Engineer: The target is a putative quinol monooxygenase from Exiguobacterium: MKMYALIGKLVTRSGNRDKLVSILSEAAKEVGGIAGCEAYRVHVSLDEPDTVFVYEVWKSEETHQASLTIPEVKAYIDQARPILENVERIATLELRS

The starting antibody Fv, numbered sequentially along each chain, is: VH: DVQLQESGPSLVKPSQTLSLTCSVTGDIKYSYHWSWIRKFPGNRLEYMGYVDYNGGTGYNPSLKSRISITRDTSKNQYYLDLNSVTTEDTATYYCANLSVGYWGQGTLVTVSA VL: DIVLTQSPATLSVTPGNSVSLSCRASQSVGYLLHWYQQKSHESPRLLIKFEDILESGIPSRFSGSGSGTDFTLSINSVETEDFGMYFCQQSFGDSYTFGGGTKLEIK

Predicted structure:
């Protein structure tokens, strides 16, 4: 079974990048051990001051979709929403190595 | 909705083990951190520790030699054992999921001879 | 451990006035600072996470500010239902800690 990966681009309202990083970092710590989540890595853009990228690896697309209904995941999404301008899935990927 | 309820003895003698159960209702199919917190007389809160879905734990260093937090996934129950209690362990004990802000109603445990 | 020092310990206020509650951390916690309310005979209620993000259902008269080591919870136009204990909590360290609390009481 081939693992499902994705890269998300999150653009914050001006000046909120570090707060988004804090939210995502706590989320990674608290829920990164969820069954089916193999990696969850938060990156700040070196080119765009309000942009964050997240690289995620899941055992399957289904496990990623199921994670979105988990109460803790919903809570972190809701906490991030007020500081976000845009969220875009910029790649969906199949892990080969 | 998720609801948390603490249960166990309200009175424990010094040197005994305090054992409490957190019963969780609602949909909890996924891995979460389930924590124990206590409130002392005088309103001070102390984070005690957690257990996650995989049985991993993290404990307050001041309690690490006496504390054990475990789970029974089949019963949706989370357990606190605190060994060798003294009167200083008298407190209201809460179970909680701090990520979503769910707290039990709390249970007062008095440690007295 | 990261020590959180809340001040003042007690704050007396007439309803309708505004107040600010302070929480100071012994080292930087970034934005990993959260605020709880606890009324008598109730469980703690999460008000604000991540310095200034209001939880669903919390009135907009509550707001947070700060970062790093110095944080403030503000209540604009205090209502009678707001009296009780207020705690800050950090989630930066290996073990979470709470502040000593501020009691908000009627003047």
């Amino acid at each position: 079974m081939k693992m499902y990966a994705l890269i998300g681009k999150l653009v914050t309202r001006s000046g909120n990048r570090d707060k988004l990083v804090s939210i995502l970092s706590e989320a990674a710590k608290e829920v990164g051990g969820i069954a089916g989540c193999e990696a969850y890595r938060v990156h700040v853009s070196l080119d765009e001051p309000d942009t964050v990228f997240v690289y995620e690896v899941w055992k399957s697309e289904e496990t990623h979709q199921a994670s979105l209904t988990i109460p803790e995941v919903k809570a972190y999404i809701d906490q991030a929403r007020p500081i976000l301008e845009n969220v875009e899935r910029i790649a969906t990927l199949e892990l080969r190595s | 909705d998720v609801q948390l309820q603490e249960s166990g003895p309200s009175l424990v003698k010094p040197s005994q083990t305090l054992s409490l159960t957190c019963s969780v209702t609602g949909d909890i199919k996924y891995s979460y951190h389930w924590s124990w917190i206590r409130k002392f007389p005088g309103n001070r809160l102390e984070y005690m520790g957690y257990v996650d879905y995989n049985g991993g734990t993290g404990y307050n260093p001041s309690l690490k030699s006496r504390i054990s937090i475990t789970r029974d996934t089949s019963k949706n129950q989370y357990y606190l054992d605190l060994n060798s209690v003294t009167t200083e362990d008298t407190a209201t004990y809460y179970c909680a999921n701090l990520s979503v802000g769910y707290w039990g109603q709390g249970t007062l445990v008095t440690v007295s001879a | 451990d990261i020590v959180l020092t809340q001040s003042p310990a007690t704050l007396s206020v007439t309803p309708g006035n505004s107040v600010s509650l302070s929480c100071r951390a012994s080292q930087s916690v970034g934005y990993l600072l959260h605020w709880y309310q606890q009324k008598s005979h109730e469980s703690p209620r999460l008000l604000i996470k991540f310095e200034d993000i209001l939880e669903s259902g919390i009135p907009s008269r509550f707001s947070g500010s700060g970062s790093g080591t110095d944080f403030t919870l503000s209540i604009n136009s205090v209502e009678t239902e707001d009296f009780g204990m207020y705690f800050c909590q950090q989630s930066f360290g290996d073990s979470y800690t709470f502040g000593g609390g501020t009691k908000l009481e009627i003047k």

Analyst: All structures and binding outcomes here are predictions, with no experiments behind them.

Engineer: Heavy-chain Tyr30 touches target Ala66 and Ile70, while heavy-chain His33 and Asn97 hydrogen-bond to target Glu30 and Glu72, respectively. Is binding impaired by Tyr30Phe, His33Val and Asn97Ile?

Analyst: Yes, predicted binding is severely impaired. No reliable pose emerges, perhaps because both glutamates lose polar partners.

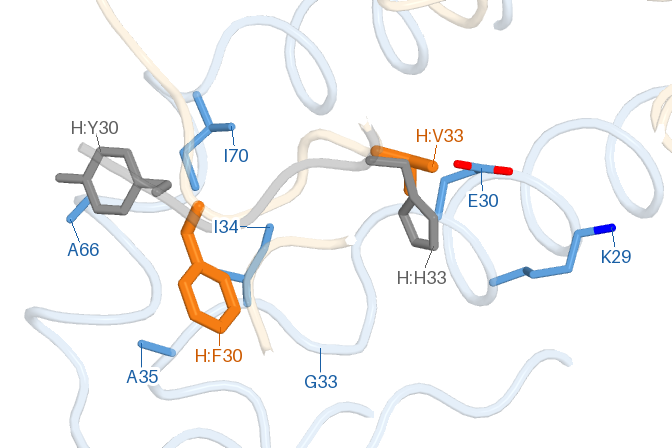
Heavy-chain His33Val and Tyr30Phe overlaid on the earlier pose near target Glu30 and Ile70, with old side chains gray, new ones orange and target residues blue. Each close-up shows one of several predicted models, with close polar atoms joined by dashes; a bond that most other predictions lack is treated as absent in the text.

Engineer: Do heavy-chain Tyr30Asn and Ser31Tyr with light-chain Leu32Asn leave binding unchanged? The tyrosine touches target Ala66 and Ile70, the serine nothing consistently, and the leucine target Ser22.

Analyst: No, predicted binding goes up, making this mutant the incumbent. Heavy-chain Asn30 hydrogen-bonds to target Thr69, heavy-chain Tyr31 meets target Pro71, and light-chain Asn32 hydrogen-bonds to target Ser22 and Glu26. Together these probably outweigh hydrogen bonds lost elsewhere.

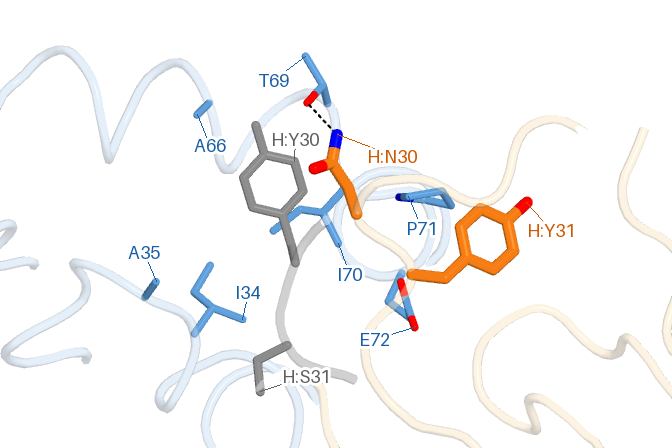
Heavy-chain Tyr30Asn and Ser31Tyr near target Thr69, Ile70 and Pro71.

Engineer: Suppose I introduce heavy-chain Val100Asp with light-chain Ile53Tyr and Phe92Tyr. The old residues contact target Pro71 and Glu72, Gln79, and Lys29, respectively. What happens?

Analyst: Predicted binding decreases sharply, with no dependable pose. Aspartate beside target Glu72 may be repelled, though the tyrosines could contribute.

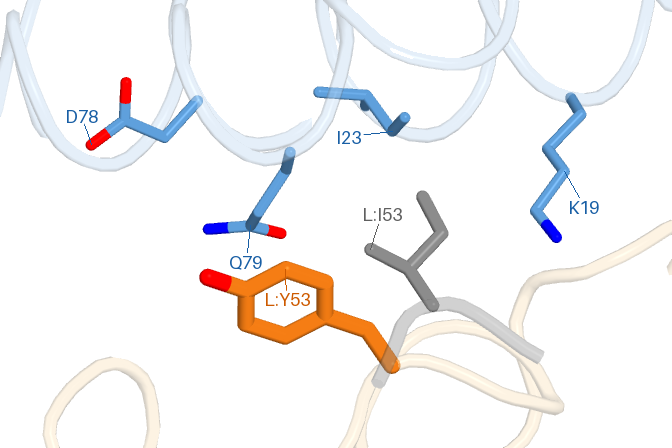
Light-chain Ile53Tyr near target Lys19 and Gln79.

Engineer: Heavy-chain Lys29 grazes target Pro71. Light-chain Tyr31 contacts target Asp18, Lys19 and Ser22, and light-chain Phe50 covers target Ser22, Ile23, Glu26, Tyr76 and Gln79. With Lys29Tyr, Tyr31Phe and Phe50Gly, would binding suffer?

Analyst: Yes, modelled binding suffers badly. The new tyrosine rests against the proline and the new phenylalanine preserves its predecessor's contacts, but glycine hardly reaches the target. Losing that broad ring contact is the likeliest cause.

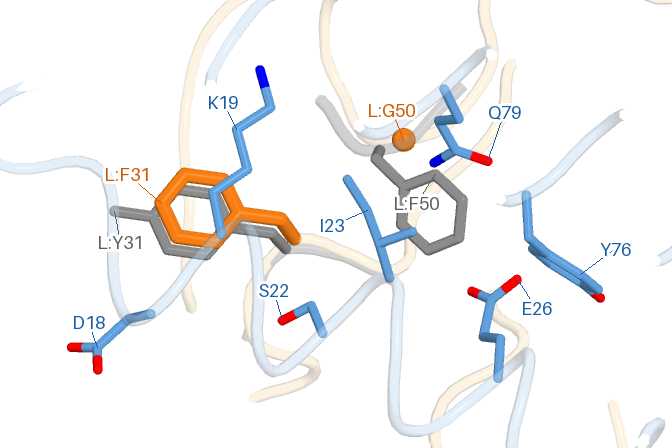
Light-chain Tyr31Phe and Phe50Gly near target Lys19, Ile23 and Tyr76.

Engineer: Is binding impaired by heavy-chain Ser99Thr and light-chain Tyr31Thr? The serine contacts target Glu30 and Glu72, the tyrosine target Asp18, Lys19 and Ser22.

Analyst: Yes, predicted binding is greatly impaired, and the pose is uncertain. Threonine may crowd the serine's site while being too small to replace a ring.

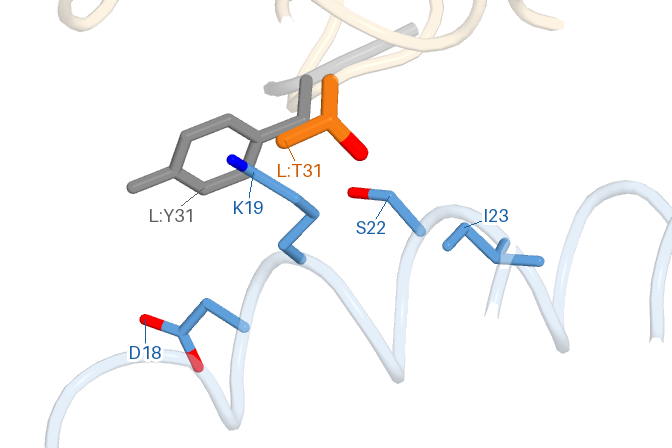
Light-chain Tyr31Thr overlaid on the earlier pose near target Asp18 and Lys19.

Engineer: Do light-chain Gly30Arg, Tyr31Phe and Tyr96Lys leave binding unchanged? Gly30 skims target Ser22, Tyr31 has those same contacts, and Tyr96 brushes target Glu26 and Glu30.

Analyst: No, computed binding goes up, and this becomes the incumbent. Lysine forms a salt bridge with target Glu30, plausibly the main gain, since the other two replacements leave their contacts as before.

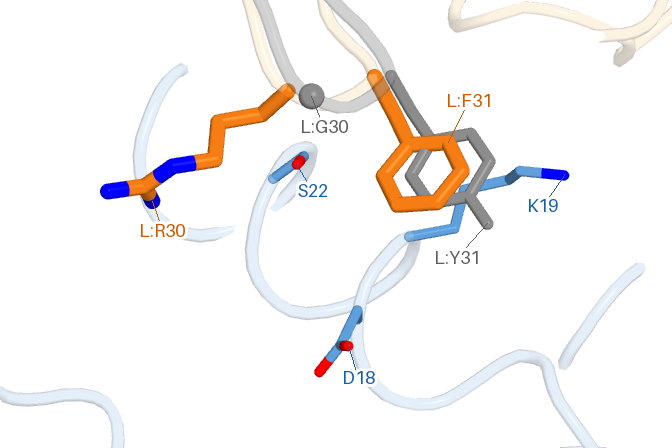
Light-chain Tyr31Phe and Gly30Arg near target Asp18, Lys19 and Ser22.

Engineer: Heavy-chain His33 hydrogen-bonds to target Glu30 and Glu72. Light-chain Phe31 lies against target Asp18 and Lys19, and light-chain Ile53 against target Lys19 and Gln79. What happens with His33Ile, Phe31Ile and Ile53Asn?

Analyst: Expected binding decreases steeply. With no trustworthy pose, I can only suspect lost hydrogen bonding and thinner packing around target Lys19.

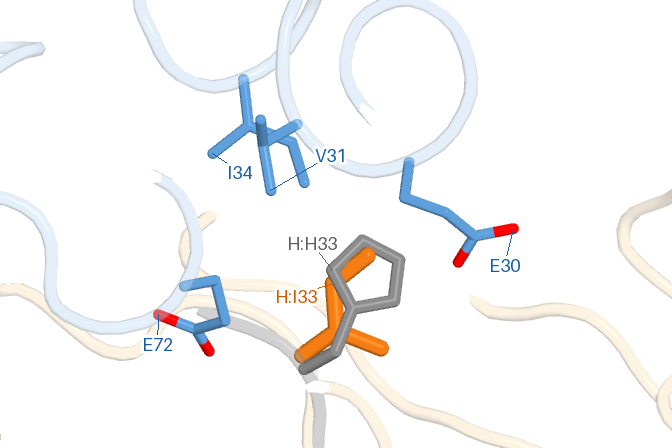
Heavy-chain His33Ile overlaid on the earlier pose near target Glu30 and Glu72.

Engineer: Would binding suffer with heavy-chain Asn30Lys and Tyr32Asn plus light-chain Phe92Gly? The asparagine touches target Pro71, the tyrosine target Ile34, Ile70 and Glu72, and the phenylalanine's backbone target Lys29.

Analyst: Yes, predicted binding suffers. Heavy-chain Asn32 gains a hydrogen bond to target Glu30's backbone but loses Ile70. The glycine disengages, and light-chain Glu51 loses its salt bridge to target Lys19. Those losses probably dominate.

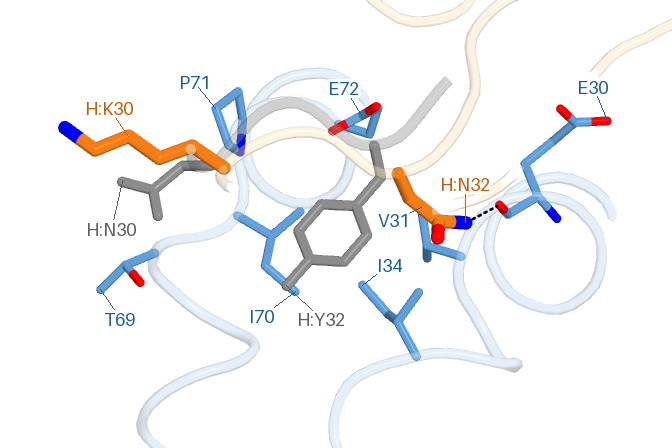
Heavy-chain Tyr32Asn and Asn30Lys near target Glu30, Ile34 and Pro71.

Engineer: Is binding impaired by heavy-chain Asn97Ser and Ser99Arg with light-chain Phe31Tyr? The first two hydrogen-bond to target Glu72 and Tyr76, respectively; the ring covers target Asp18 and Lys19.

Analyst: Yes, heavily, according to the prediction. Arginine pairs with target Glu26 and tyrosine keeps the ring's contacts, but both hydrogen bonds vanish. An added salt bridge apparently cannot compensate.

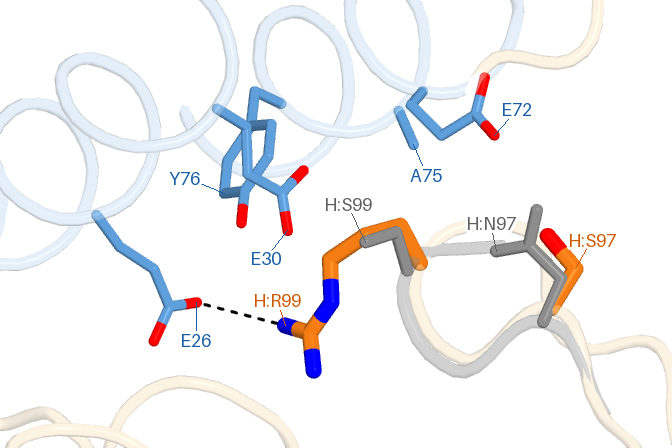
Heavy-chain Ser99Arg and Asn97Ser near target Glu26, Glu72 and Tyr76.

Engineer: Do heavy-chain Tyr32Trp and light-chain Phe50Ile and Ile53Thr leave binding unchanged? Their current side chains meet target Ile34 and Ile70; Ile23, Glu26, Tyr76 and Gln79; and Lys19 and Gln79, respectively.

Analyst: No, modelled binding goes far down. Tryptophan adds target Ala35, but isoleucine loses target Glu26 and Tyr76, and threonine loses target Lys19. The smaller light-chain residues probably fill this surface poorly.

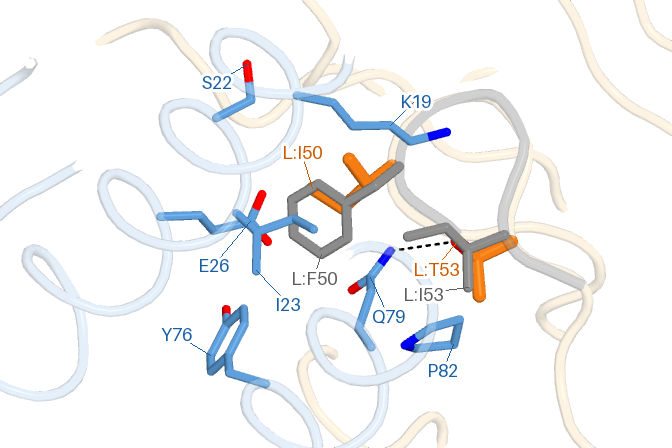
Light-chain Phe50Ile and Ile53Thr near target Ile23, Tyr76 and Gln79.

Engineer: Suppose I introduce heavy-chain His33Arg and light-chain Lys96Tyr. The histidine hydrogen-bonds to target Glu30 and Glu72, and the lysine pairs with that Glu30. What happens?

Analyst: Predicted binding stays about level, so the incumbent remains. Arginine takes over the salt bridge to target Glu30, and tyrosine hydrogen-bonds there. One positive charge seems to substitute for the other.

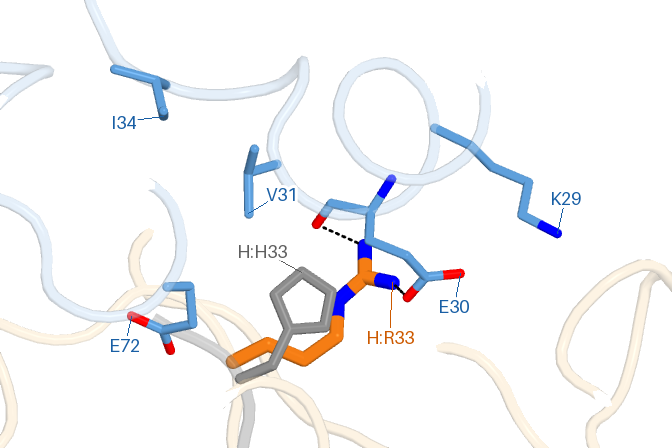
Heavy-chain His33Arg near target Glu30 and Glu72.

Engineer: Would binding suffer with heavy-chain Tyr31Ser, Asp52Tyr and Asn97Thr? These positions contact target Pro71, Ile34 and Glu72, respectively.

Analyst: Yes, computed binding suffers greatly, and the antibody docks differently. Serine reaches target Ser14, tyrosine meets target Val11 and Glu48, and threonine has no stable partner. The old contacts likely helped anchor the original pose.

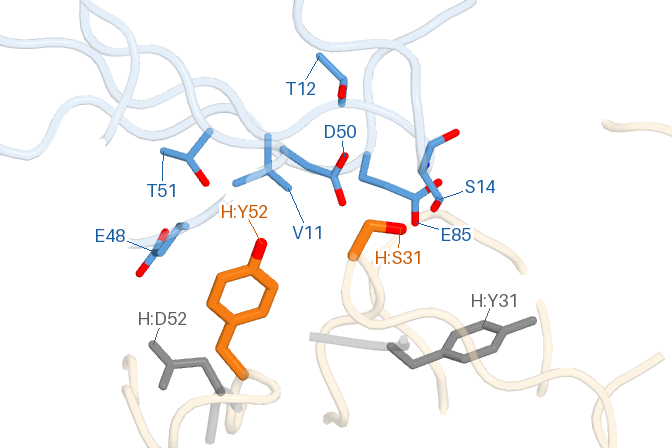
Heavy-chain Tyr31Ser and Asp52Tyr near target Val11, Ser14 and Glu48, with the incumbent overlaid on the new pose.

Engineer: Is binding impaired by heavy-chain His33Arg and Val100Ile with light-chain Ser91Asn? The histidine bonds to target Glu30 and Glu72, the valine touches target Pro71 and Glu72, and the serine bonds to target Glu26 and Lys29.

Analyst: Yes, predicted binding is much impaired. The pose moves, placing arginine at target Glu88, isoleucine at Glu85 and asparagine near Val87. Since this arginine is tolerated in an earlier mutant, crowding by the other replacements seems likelier.

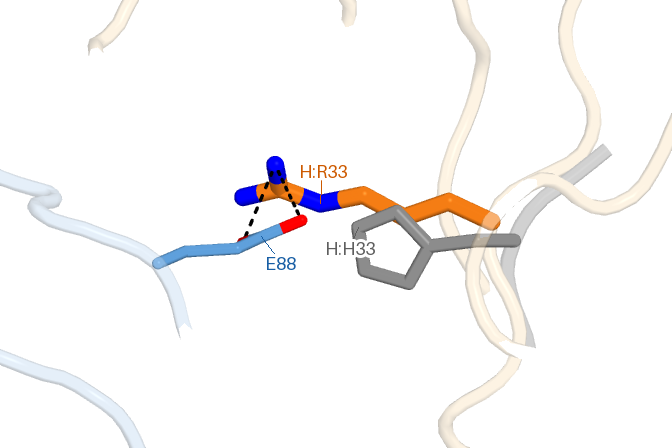
Heavy-chain His33Arg near target Glu88, with the incumbent overlaid on the new pose.

Engineer: Do light-chain Lys49Gln, Ser91Arg and Lys96Arg leave binding unchanged? These positions contact target Gln79, Glu26 and Lys29, and Glu30, respectively.

Analyst: No, expected binding drops sharply. The antibody shifts, and none of the three holds a contact. Arginine may be too bulky for the serine's site, though no replacement is isolated.

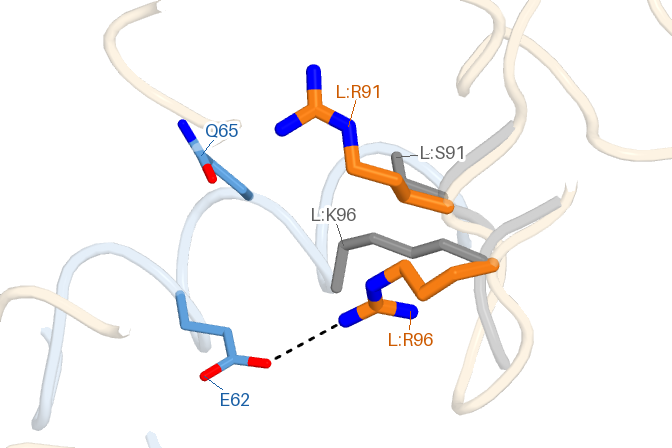
Light-chain Ser91Arg and Lys96Arg near target Glu62 and Gln65, with the incumbent overlaid on the new pose.

Engineer: What happens with heavy-chain His33Arg and light-chain Glu55Met? The histidine still bonds to target Glu30 and Glu72; light-chain Glu55 has no lasting contact.

Analyst: Predicted binding increases, giving a new incumbent. Arginine joins light-chain Lys96 in salt-bridging target Glu30, and heavy-chain Tyr32 gains contacts nearby. That double pairing probably helps, although methionine, which only grazes target Gln79, may contribute by removing a negative charge.

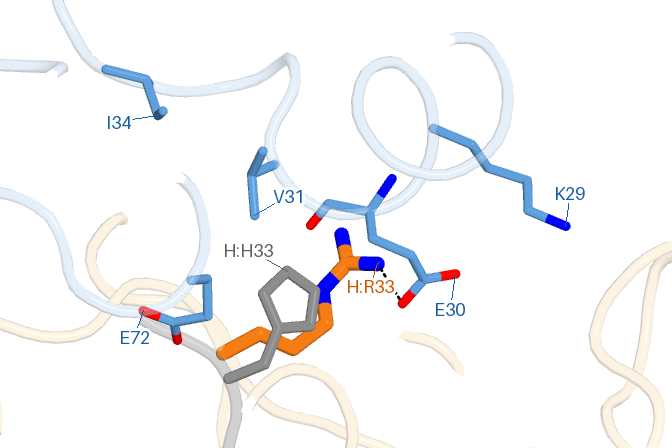
Heavy-chain His33Arg near target Glu30, Val31 and Ile34.

Engineer: Which design is best overall?

Analyst: This one, predicted to bind far better than the start. It carries heavy-chain Tyr30Asn, Ser31Tyr and His33Arg, plus light-chain Gly30Arg, Tyr31Phe, Leu32Asn, Glu55Met and Tyr96Lys: VH: DVQLQESGPSLVKPSQTLSLTCSVTGDIKNYYRWSWIRKFPGNRLEYMGYVDYNGGTGYNPSLKSRISITRDTSKNQYYLDLNSVTTEDTATYYCANLSVGYWGQGTLVTVSA VL: DIVLTQSPATLSVTPGNSVSLSCRASQSVRFNLHWYQQKSHESPRLLIKFEDILMSGIPSRFSGSGSGTDFTLSINSVETEDFGMYFCQQSFGDSKTFGGGTKLEIK

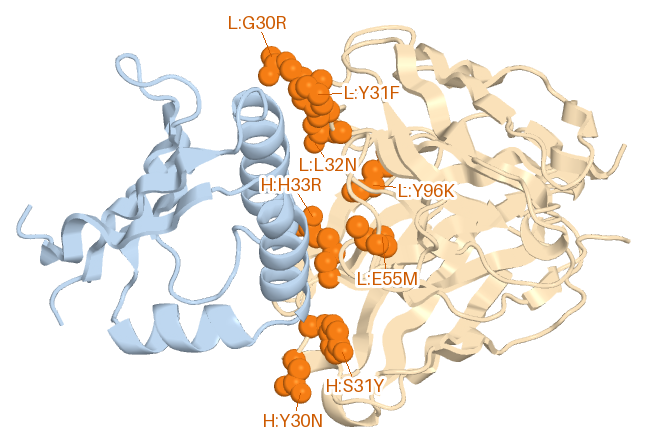
The final complex, with the target pale blue, the binder pale orange and changed side chains as orange spheres.

Engineer: What does this target want from a binder?

Analyst: The predictions favor positive charges at heavy-chain 33 and light-chain 96 around target Glu30, and acidic light-chain 51 and 52 beside target Lys19. They favor compact hydrogen-bonding residues: heavy-chain Asn97 and Ser99 for target Glu72 and Tyr76, and light-chain Asn32 and Ser91 for target Glu26. Aromatic rings supply packing at heavy-chain 31 and 32 and light-chain 31 and 50, supported by hydrophobic heavy-chain Val100 and light-chain Ile53.

They disfavor shrinking those rings, enlarging those serines, making heavy-chain 33 or 97 hydrophobic, or placing an acid beside target Glu72. Because the replacements come in groups, each preference remains an inference.